The target is an ANTAR domain-containing protein from Mycobacteriaceae.

Target sequence: MTTPSRREDPSSRRMIDLATGMLMGLRGCSERDAFDDLVKAVHETGIGPAALATALVHLVGGERDGVPHQTEAALVWGHLLPARVASAAVAE

Starting nanobody, numbered sequentially along the chain: QLQLVESGGGLVQAGGSMRLSCAASGSVDDYDAGWHRQAPGKQRELVAAILDGYTYYDDSVKGRFTISRDNTKNTVYLQMNSLKVEDTAVYYCARLLRGGGSKLYWGQGTQVTVSS

Computed backbone of the complex, before any changes:
């Protein structure tokens, strides 16, 4: 039986890599810790890793085009954004 | 609907080993799997997971626990070695089915008790 695989899709891999990098910056953590954070979020929400990563990338980018799962991504990671904004404001 | 049944739990002395099994009632080829646990008075936590060829382990179990699966038996395992009293919990398996919409399925749980 042929297994559909999103692991080989270049755009899915790109989104997962971008989200991992964003989590490294938002949390100040290693790549492995950031990827573990994504895995935990997948298991908490029931949303696949590429879709959840895409939602995070759009959330961080401030986009409002209503991509799927933005609410779930905000529930998981939204608390990180005000801290980063507050830190940048202090540096001004 | 997919049903998951955990087995293999029980009482074990600290330092011992135990293997948990999670059998599914239906044939499912493309899924992510995980083991969670809930100790008395604590929130449920993810212990180990398989996702796309990556394995995740909580820091508290790294090097001691191994998640694996056997698709011919439609079963996911958690091998637990060097058990500690703090590993005492109800262990739940979970599966995330991919393709055509995500659904997270949970087992009923199996008690693991580690005595000193």
């Amino acid at each position: 039986m042929t297994t559909p695989s999103r692991r080989e899709d270049p755009s899915s891999r790109r989104m997962i890599d971008l989200a991992t990098g964003m989590l490294m910056g938002l949390r100040g953590c290693s790549e492995r810790d950031a990827f573990d954070d994504l895995v935990k979020a997948v298991h908490e929400t029931g949303i696949g890793p590429a879709a959840l990563a895409t939602a995070l990338v759009h959330l961080v980018g401030g986009e409002r085009d209503g991509v799927p799962h933005q609410t779930e991504a905000a529930l998981v990671w939204g608390h990180l954004l005000p801290a980063r904004v507050a830190s940048a404001a202090v540096a001004e | 609907q997919l049903q998951l049944v955990e087995s293999g739990g029980g009482l074990v002395q600290a330092g011992g080993s135990m293997r948990l099994s999670c059998a599914a009632s239906g044939s499912v080829d493309d899924y992510d799997a995980g083991w969670h646990r809930q100790a008395p008075g604590k929130q449920r936590e993810l212990v180990a997971a398989i996702l796309d060829g990556y394995t995740y382990y909580d820091d508290s179990v790294k090097g001691r626990f191994t998640i694996s699966r056997d698709n011919t038996k439609n079963t996911v395992y958690l091998q637990m070695n060097s058990l500690k009293v703090e590993d005492t919990a109800v262990y739940y398996c979970a599966r995330l089915l991919r393709g055509g919409g995500s659904k997270l399925y949970w087992g009923q749980g199996t008690q693991v008790t580690v005595s000193s």

All structures and effects described here come from computation, not from experiment.

## Trial 1: G34A

The starting design has no reliable pose on the target, so its CDR1 residue G34 has no assignable contacts. If G34A is introduced, the predicted verdict for binding is impairment. The pose remains uncertain, leaving no contacts to explain the loss, and the starting sequence remains the working design.

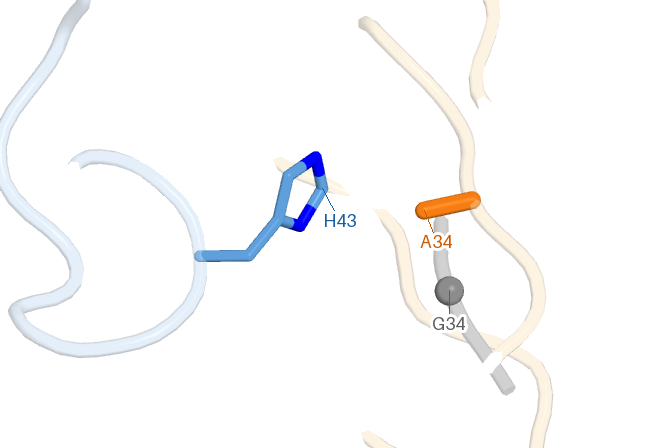
G34A near target H43, with the old residue gray, the new one orange and the target blue. Here and below, any dashes link polar atoms that lie close in one sampled model; the description keeps to bonds found in a majority of the models.

## Trial 2: Y56S and L104P

Y56S in CDR2 is paired with L104P in CDR3, and neither original residue has a known partner. The variant is predicted to underperform the working design. It too lacks a dependable pose, and both substitutions are dropped without either being singled out.

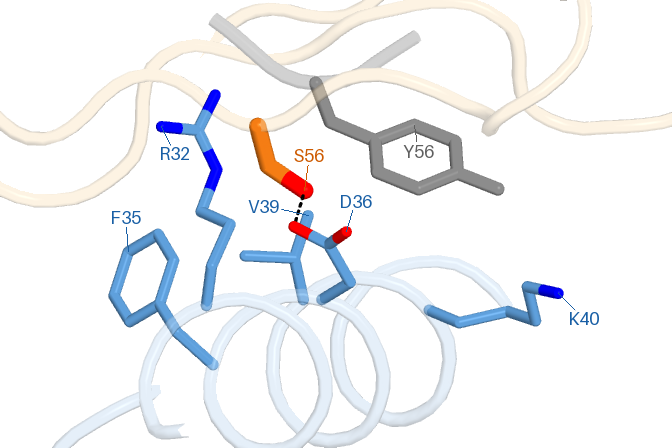
Y56S beside target F35, D36, V39 and K40.

## Trial 3: D52W and Y54F

D52W and Y54F make CDR2 more hydrophobic at two positions whose contacts are still undefined. The binder is now expected to bind less readily. No trustworthy pose emerges to show why, and the pair is discarded.

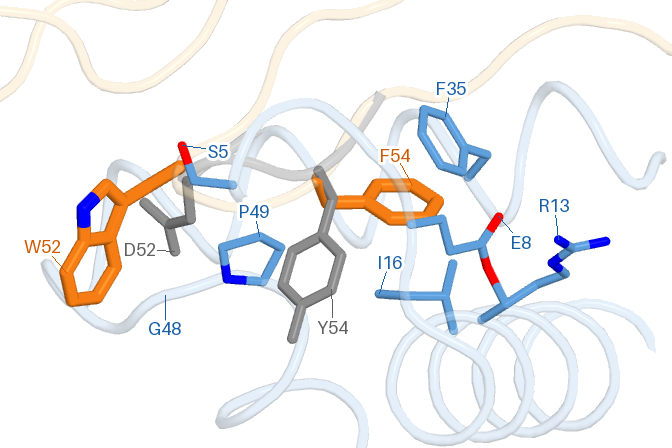
D52W and Y54F near target R13, I16 and F35, with the old binder laid onto the new pose.

## Trial 4: Y54W

Y54W enlarges the ring of the same unplaced tyrosine. Predicted affinity worsens. The complex stays too uncertain to suggest a cause, and tyrosine is retained.

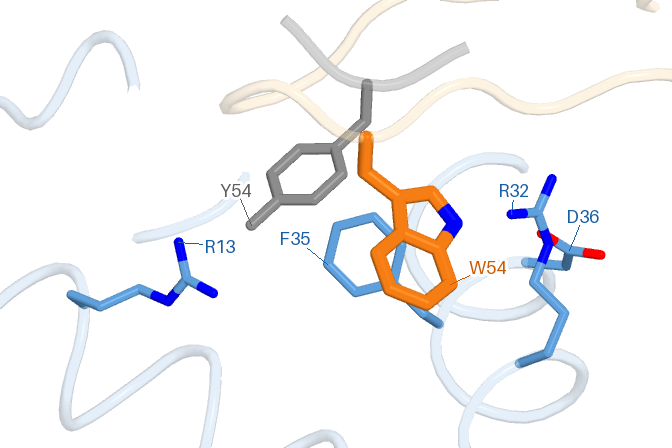
Y54W near target R13, R32, F35 and D36.

## Trial 5: R98E

R98E reverses the charge of a CDR3 residue with no established contacts. With this substitution, the computed verdict is improved binding, and the variant becomes the working design. E98 has no steady partner on the target, so its contacts do not explain the gain, although removing an unfavorable positive charge may help.

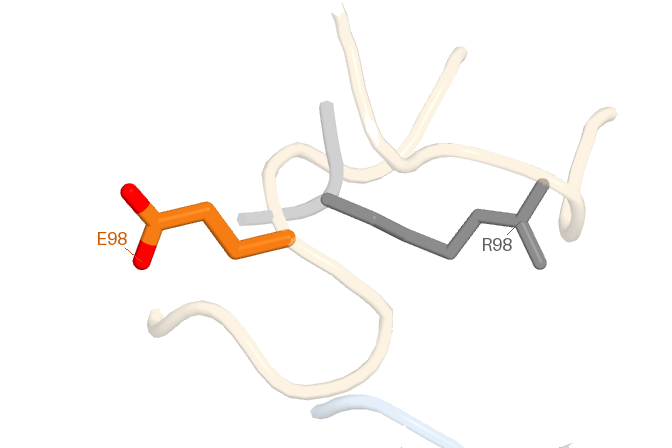
R98E, with no target residue close enough to be drawn.

## Trial 6: D32N and L96I

D32N neutralizes a CDR1 residue resting on target P49, while L96I reshapes a CDR3 residue lying against target G46 and G48. The variant is predicted to outperform the working design, and both substitutions are kept.

N32 still rests on P49, and I96 meets target V42, H43, G46 and I47. Binder E98 now lies against target A50 and hydrogen-bonds to the backbone of A50 and A51. These sit near the start of a helix, where exposed amide groups suit a carboxylate. A better-seated CDR3 may explain the gain, but neither substitution can be credited alone.

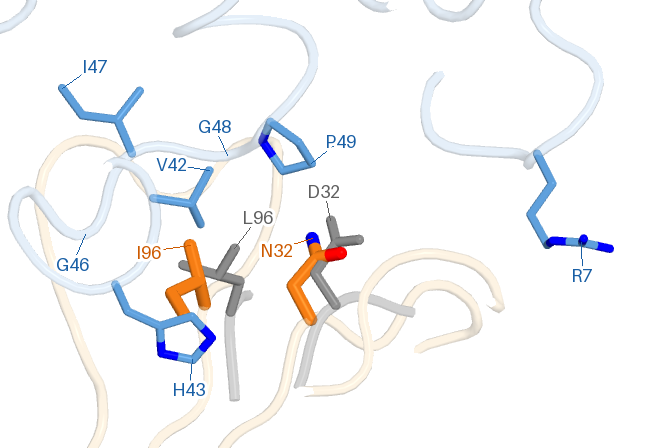
D32N and L96I with target V42, H43 and G46 through P49.

## Trial 7: Y54F

Binder Y54 now contacts target F35 and V39 and hydrogen-bonds to D36. With its hydroxyl removed by Y54F, the binder is expected to bind less readily. F54 keeps only the F35 contact, suggesting that a ring without a polar interaction is insufficient here. The substitution is dropped.

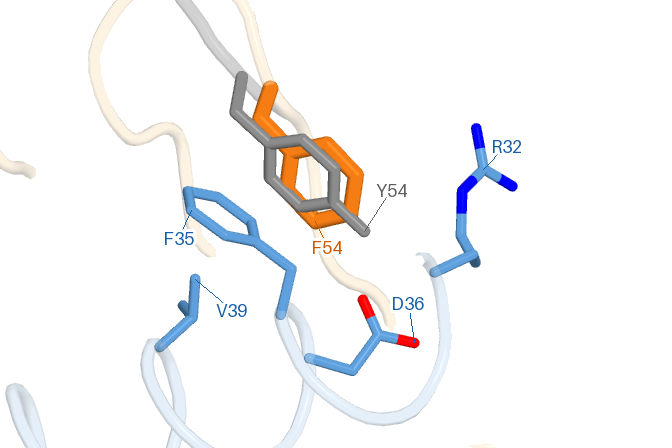
Y54F beside target F35, D36 and V39.

## Trial 8: Y54R

Y54R replaces that tyrosine, which touches target F35, D36 and V39, with a long, positively charged side chain. Predicted affinity improves, and R54 joins the working design.

The arginine still leans on F35 and forms a salt bridge with target E31, while binder D52 gains contact with target I16. The tyrosine's bond to D36 is therefore replaceable. The position appears to favor a side chain that both covers F35 and engages a nearby acid.

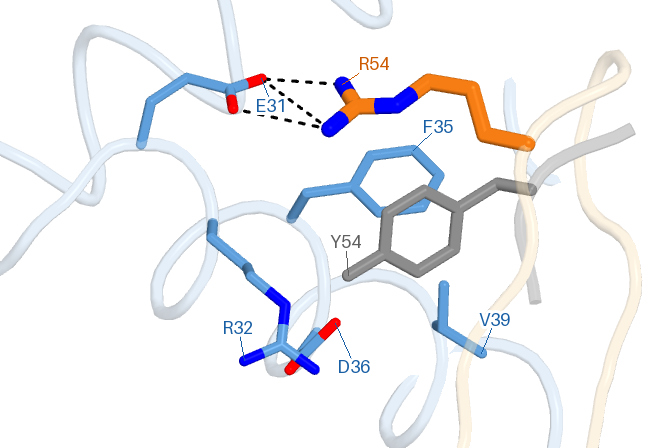
Y54R among target E31, F35, D36 and V39.

## Trial 9: L97V

In CDR3, L97 only grazes target G48. If L97V is introduced, the prediction is no appreciable change in binding. Valine grazes the same glycine, so the side chain probably contributes little to the interface. Leucine stays.

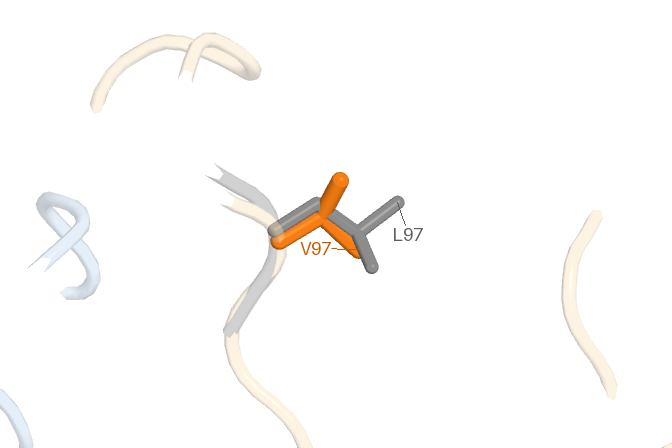
L97V, with no target residue near enough to appear.

## Trial 10: D29T

D29T removes a charge from a CDR1 position that has no lasting contact with the target. The modelled variant performs like the working design. Threonine finds no partner either, which likely explains the tolerance, and D29 is retained.

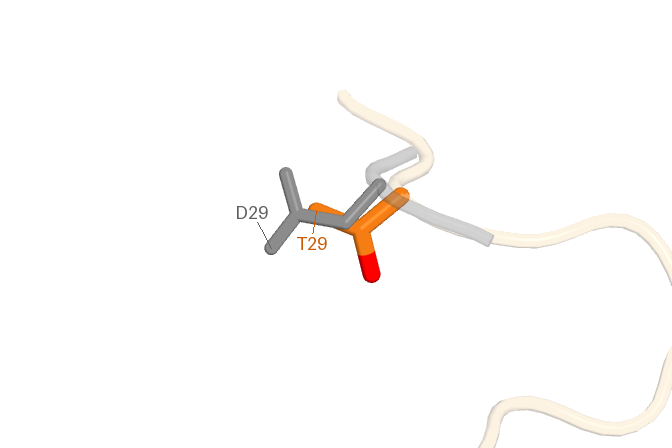
D29T, with no target residue within drawing distance.

## Trial 11: Y56N and E98R

Y56N shortens a residue lying across target D36, V39 and K40. E98R restores arginine where glutamate touches target G48 and bonds to the backbone of A50 and A51. The binder is now predicted to bind far less readily, and both substitutions are rejected.

The variant has no reliable pose. Arginine cannot accept hydrogen bonds as glutamate does, and the result agrees with trial 5, but losing the ring at position 56 may also contribute.

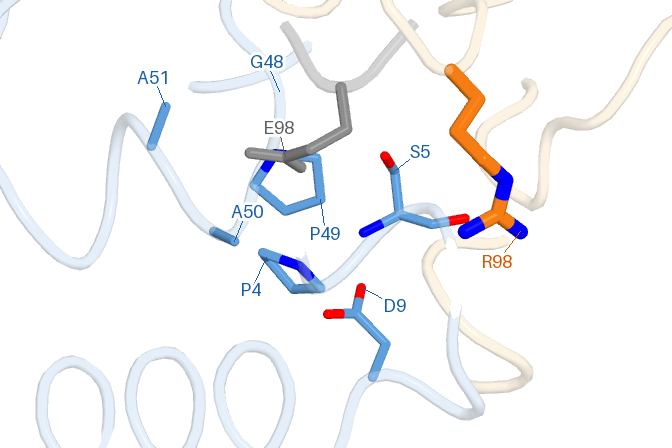
E98R near target G48 through A51, with the variant laid onto the earlier design's pose.

## Trial 12: E98M

E98M exchanges the glutamate held against target G48, A50 and A51 for a nonpolar residue of similar size. Computed affinity worsens sharply, so E98 stays.

Methionine rests on target P49 and makes neither backbone hydrogen bond. The pose shifts, and binder L51, D52 and I96 lose their respective contacts with target V42, I16 and G46. The carboxylate thus seems to hold the wider interface in register.

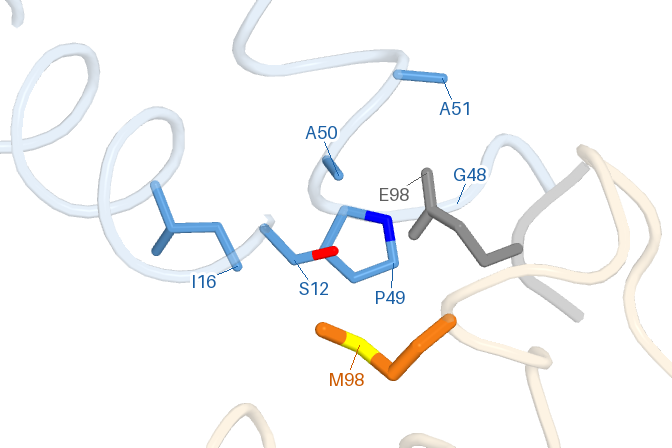
E98M beside target G48, P49, A50 and A51.

## Trial 13: Y56I and S102N

Y56I removes the ring spanning target D36, V39 and K40. S102N enlarges a CDR3 serine that lightly brushes target T45, G46, I47, H69 and E72. The variant is predicted to fall far short of the working design and is set aside.

I56 keeps D36 and V39 but loses K40, while N102 skims target G46, I47, G48 and A51. The binder shifts, separating its L51, D52 and I96 from target V42, I16 and I47, respectively. The missing ring is a plausible cause, though the two effects cannot be separated.

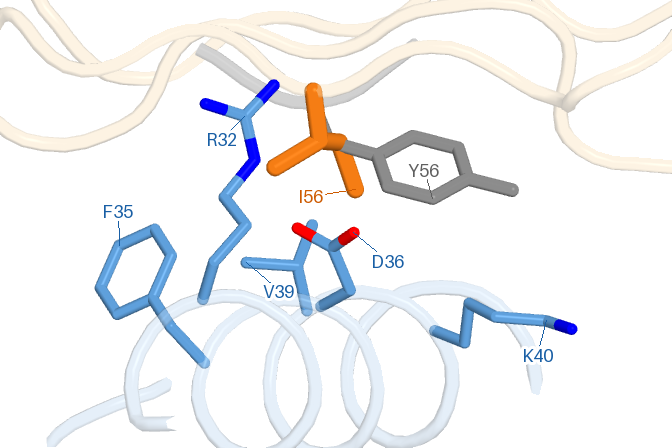
Y56I beside target D36, V39 and K40.

## Trial 14: S102T

S102T adds a methyl group to the serine that brushes the target's T45 to I47 stretch, H69 and E72. If it is introduced, predicted binding is about the same. Threonine settles against target I47, but this peripheral contact apparently adds little, and serine is kept.

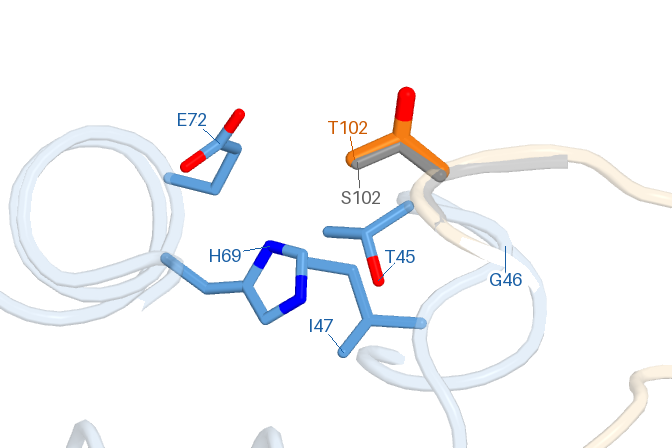
S102T near target T45, G46, I47, H69 and E72.

## Trial 15: A33H and L104H

A33H alters a CDR1 residue that just reaches target H43, and L104H alters a CDR3 residue seated against target H43 and G46. The binder is expected to bind less readily, so neither is carried forward.

H33 remains in marginal contact with H43, while H104 keeps G46 and hydrogen-bonds to the H43 backbone. Binder S102 gains a bond to the backbone of target T45 and contact with I47, but binder D52 loses target I16. The new polar bonds may not repay the lost packing, although neither histidine is tested alone.

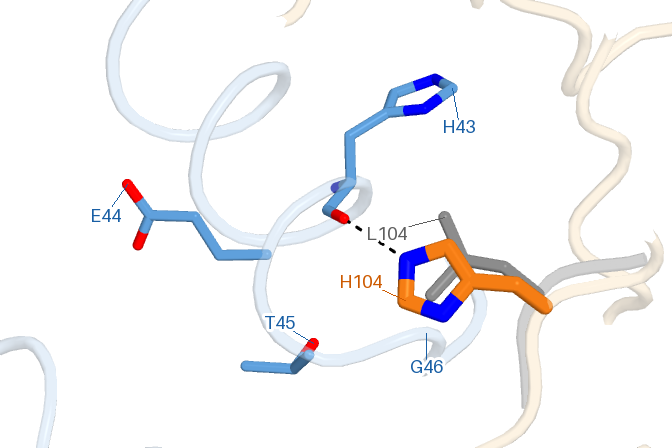
L104H beside target H43 through G46.

## Trial 16: Y56W

Y56W enlarges the aromatic side chain lying over target D36, V39 and K40. Predicted affinity is roughly maintained, and tyrosine stays.

Tryptophan keeps those partners, reaches target F35 and hydrogen-bonds to D36. Binder S102 again engages target I47 and the T45 backbone, whereas binder L46 loses target K40. The gains and the loss may offset each other, with either aromatic residue covering the helix adequately.

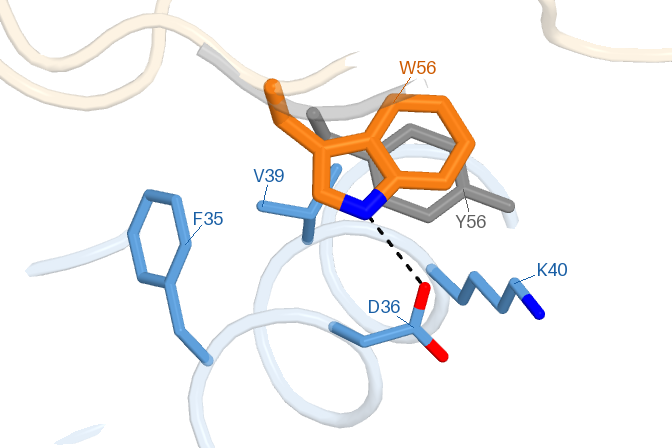
Y56W against target F35, D36, V39 and K40.

## The resulting design

The best design, reached in trial 8, carries D32N, Y54R, L96I and R98E. It has a confidently modelled interface and is predicted to bind far better than the starting nanobody.

Final sequence: QLQLVESGGGLVQAGGSMRLSCAASGSVDDYNAGWHRQAPGKQRELVAAILDGRTYYDDSVKGRFTISRDNTKNTVYLQMNSLKVEDTAVYYCARILEGGGSKLYWGQGTQVTVSS

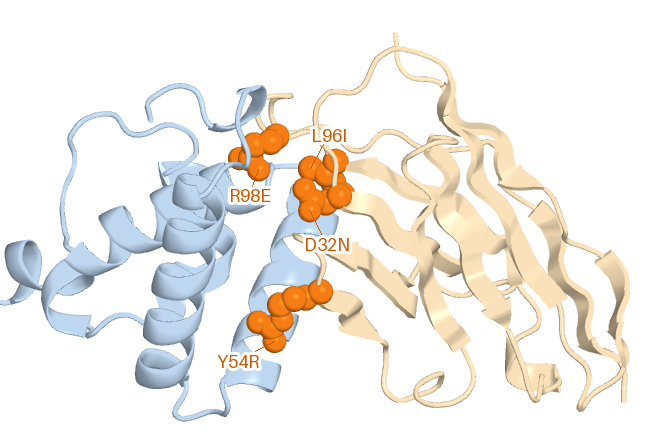
The whole final complex, with the target pale blue, the binder pale orange and the substituted side chains as orange spheres.

## What the target wants

The predictions most clearly favor glutamate at binder position 98, bonded to the backbone of target A50 and A51. Nearby, they favor aliphatic I96 and L104 against target H43 and the adjoining loop, with N32 on target P49, although this evidence comes from paired substitutions. Binder H36, L46 and A49 also gather around target H43, and binder K103 shares a backbone hydrogen bond with target G46, but these positions are untested.

In CDR2, the favored arrangement combines packing with complementary charges. Binder R54 covers target F35 and pairs with E31, binder D52 pairs with target R13, and binder L51 sits among target F35, V39, V42 and P49. Position 56 suits tyrosine or tryptophan.

The predictions argue against methionine or arginine at 98 and phenylalanine at 54 and, less directly, against smaller residues at 56 or histidines at 33 and 104 together. The conservative changes L97V and S102T offer little, as does D29T, and added contacts alone do not guarantee better predicted binding.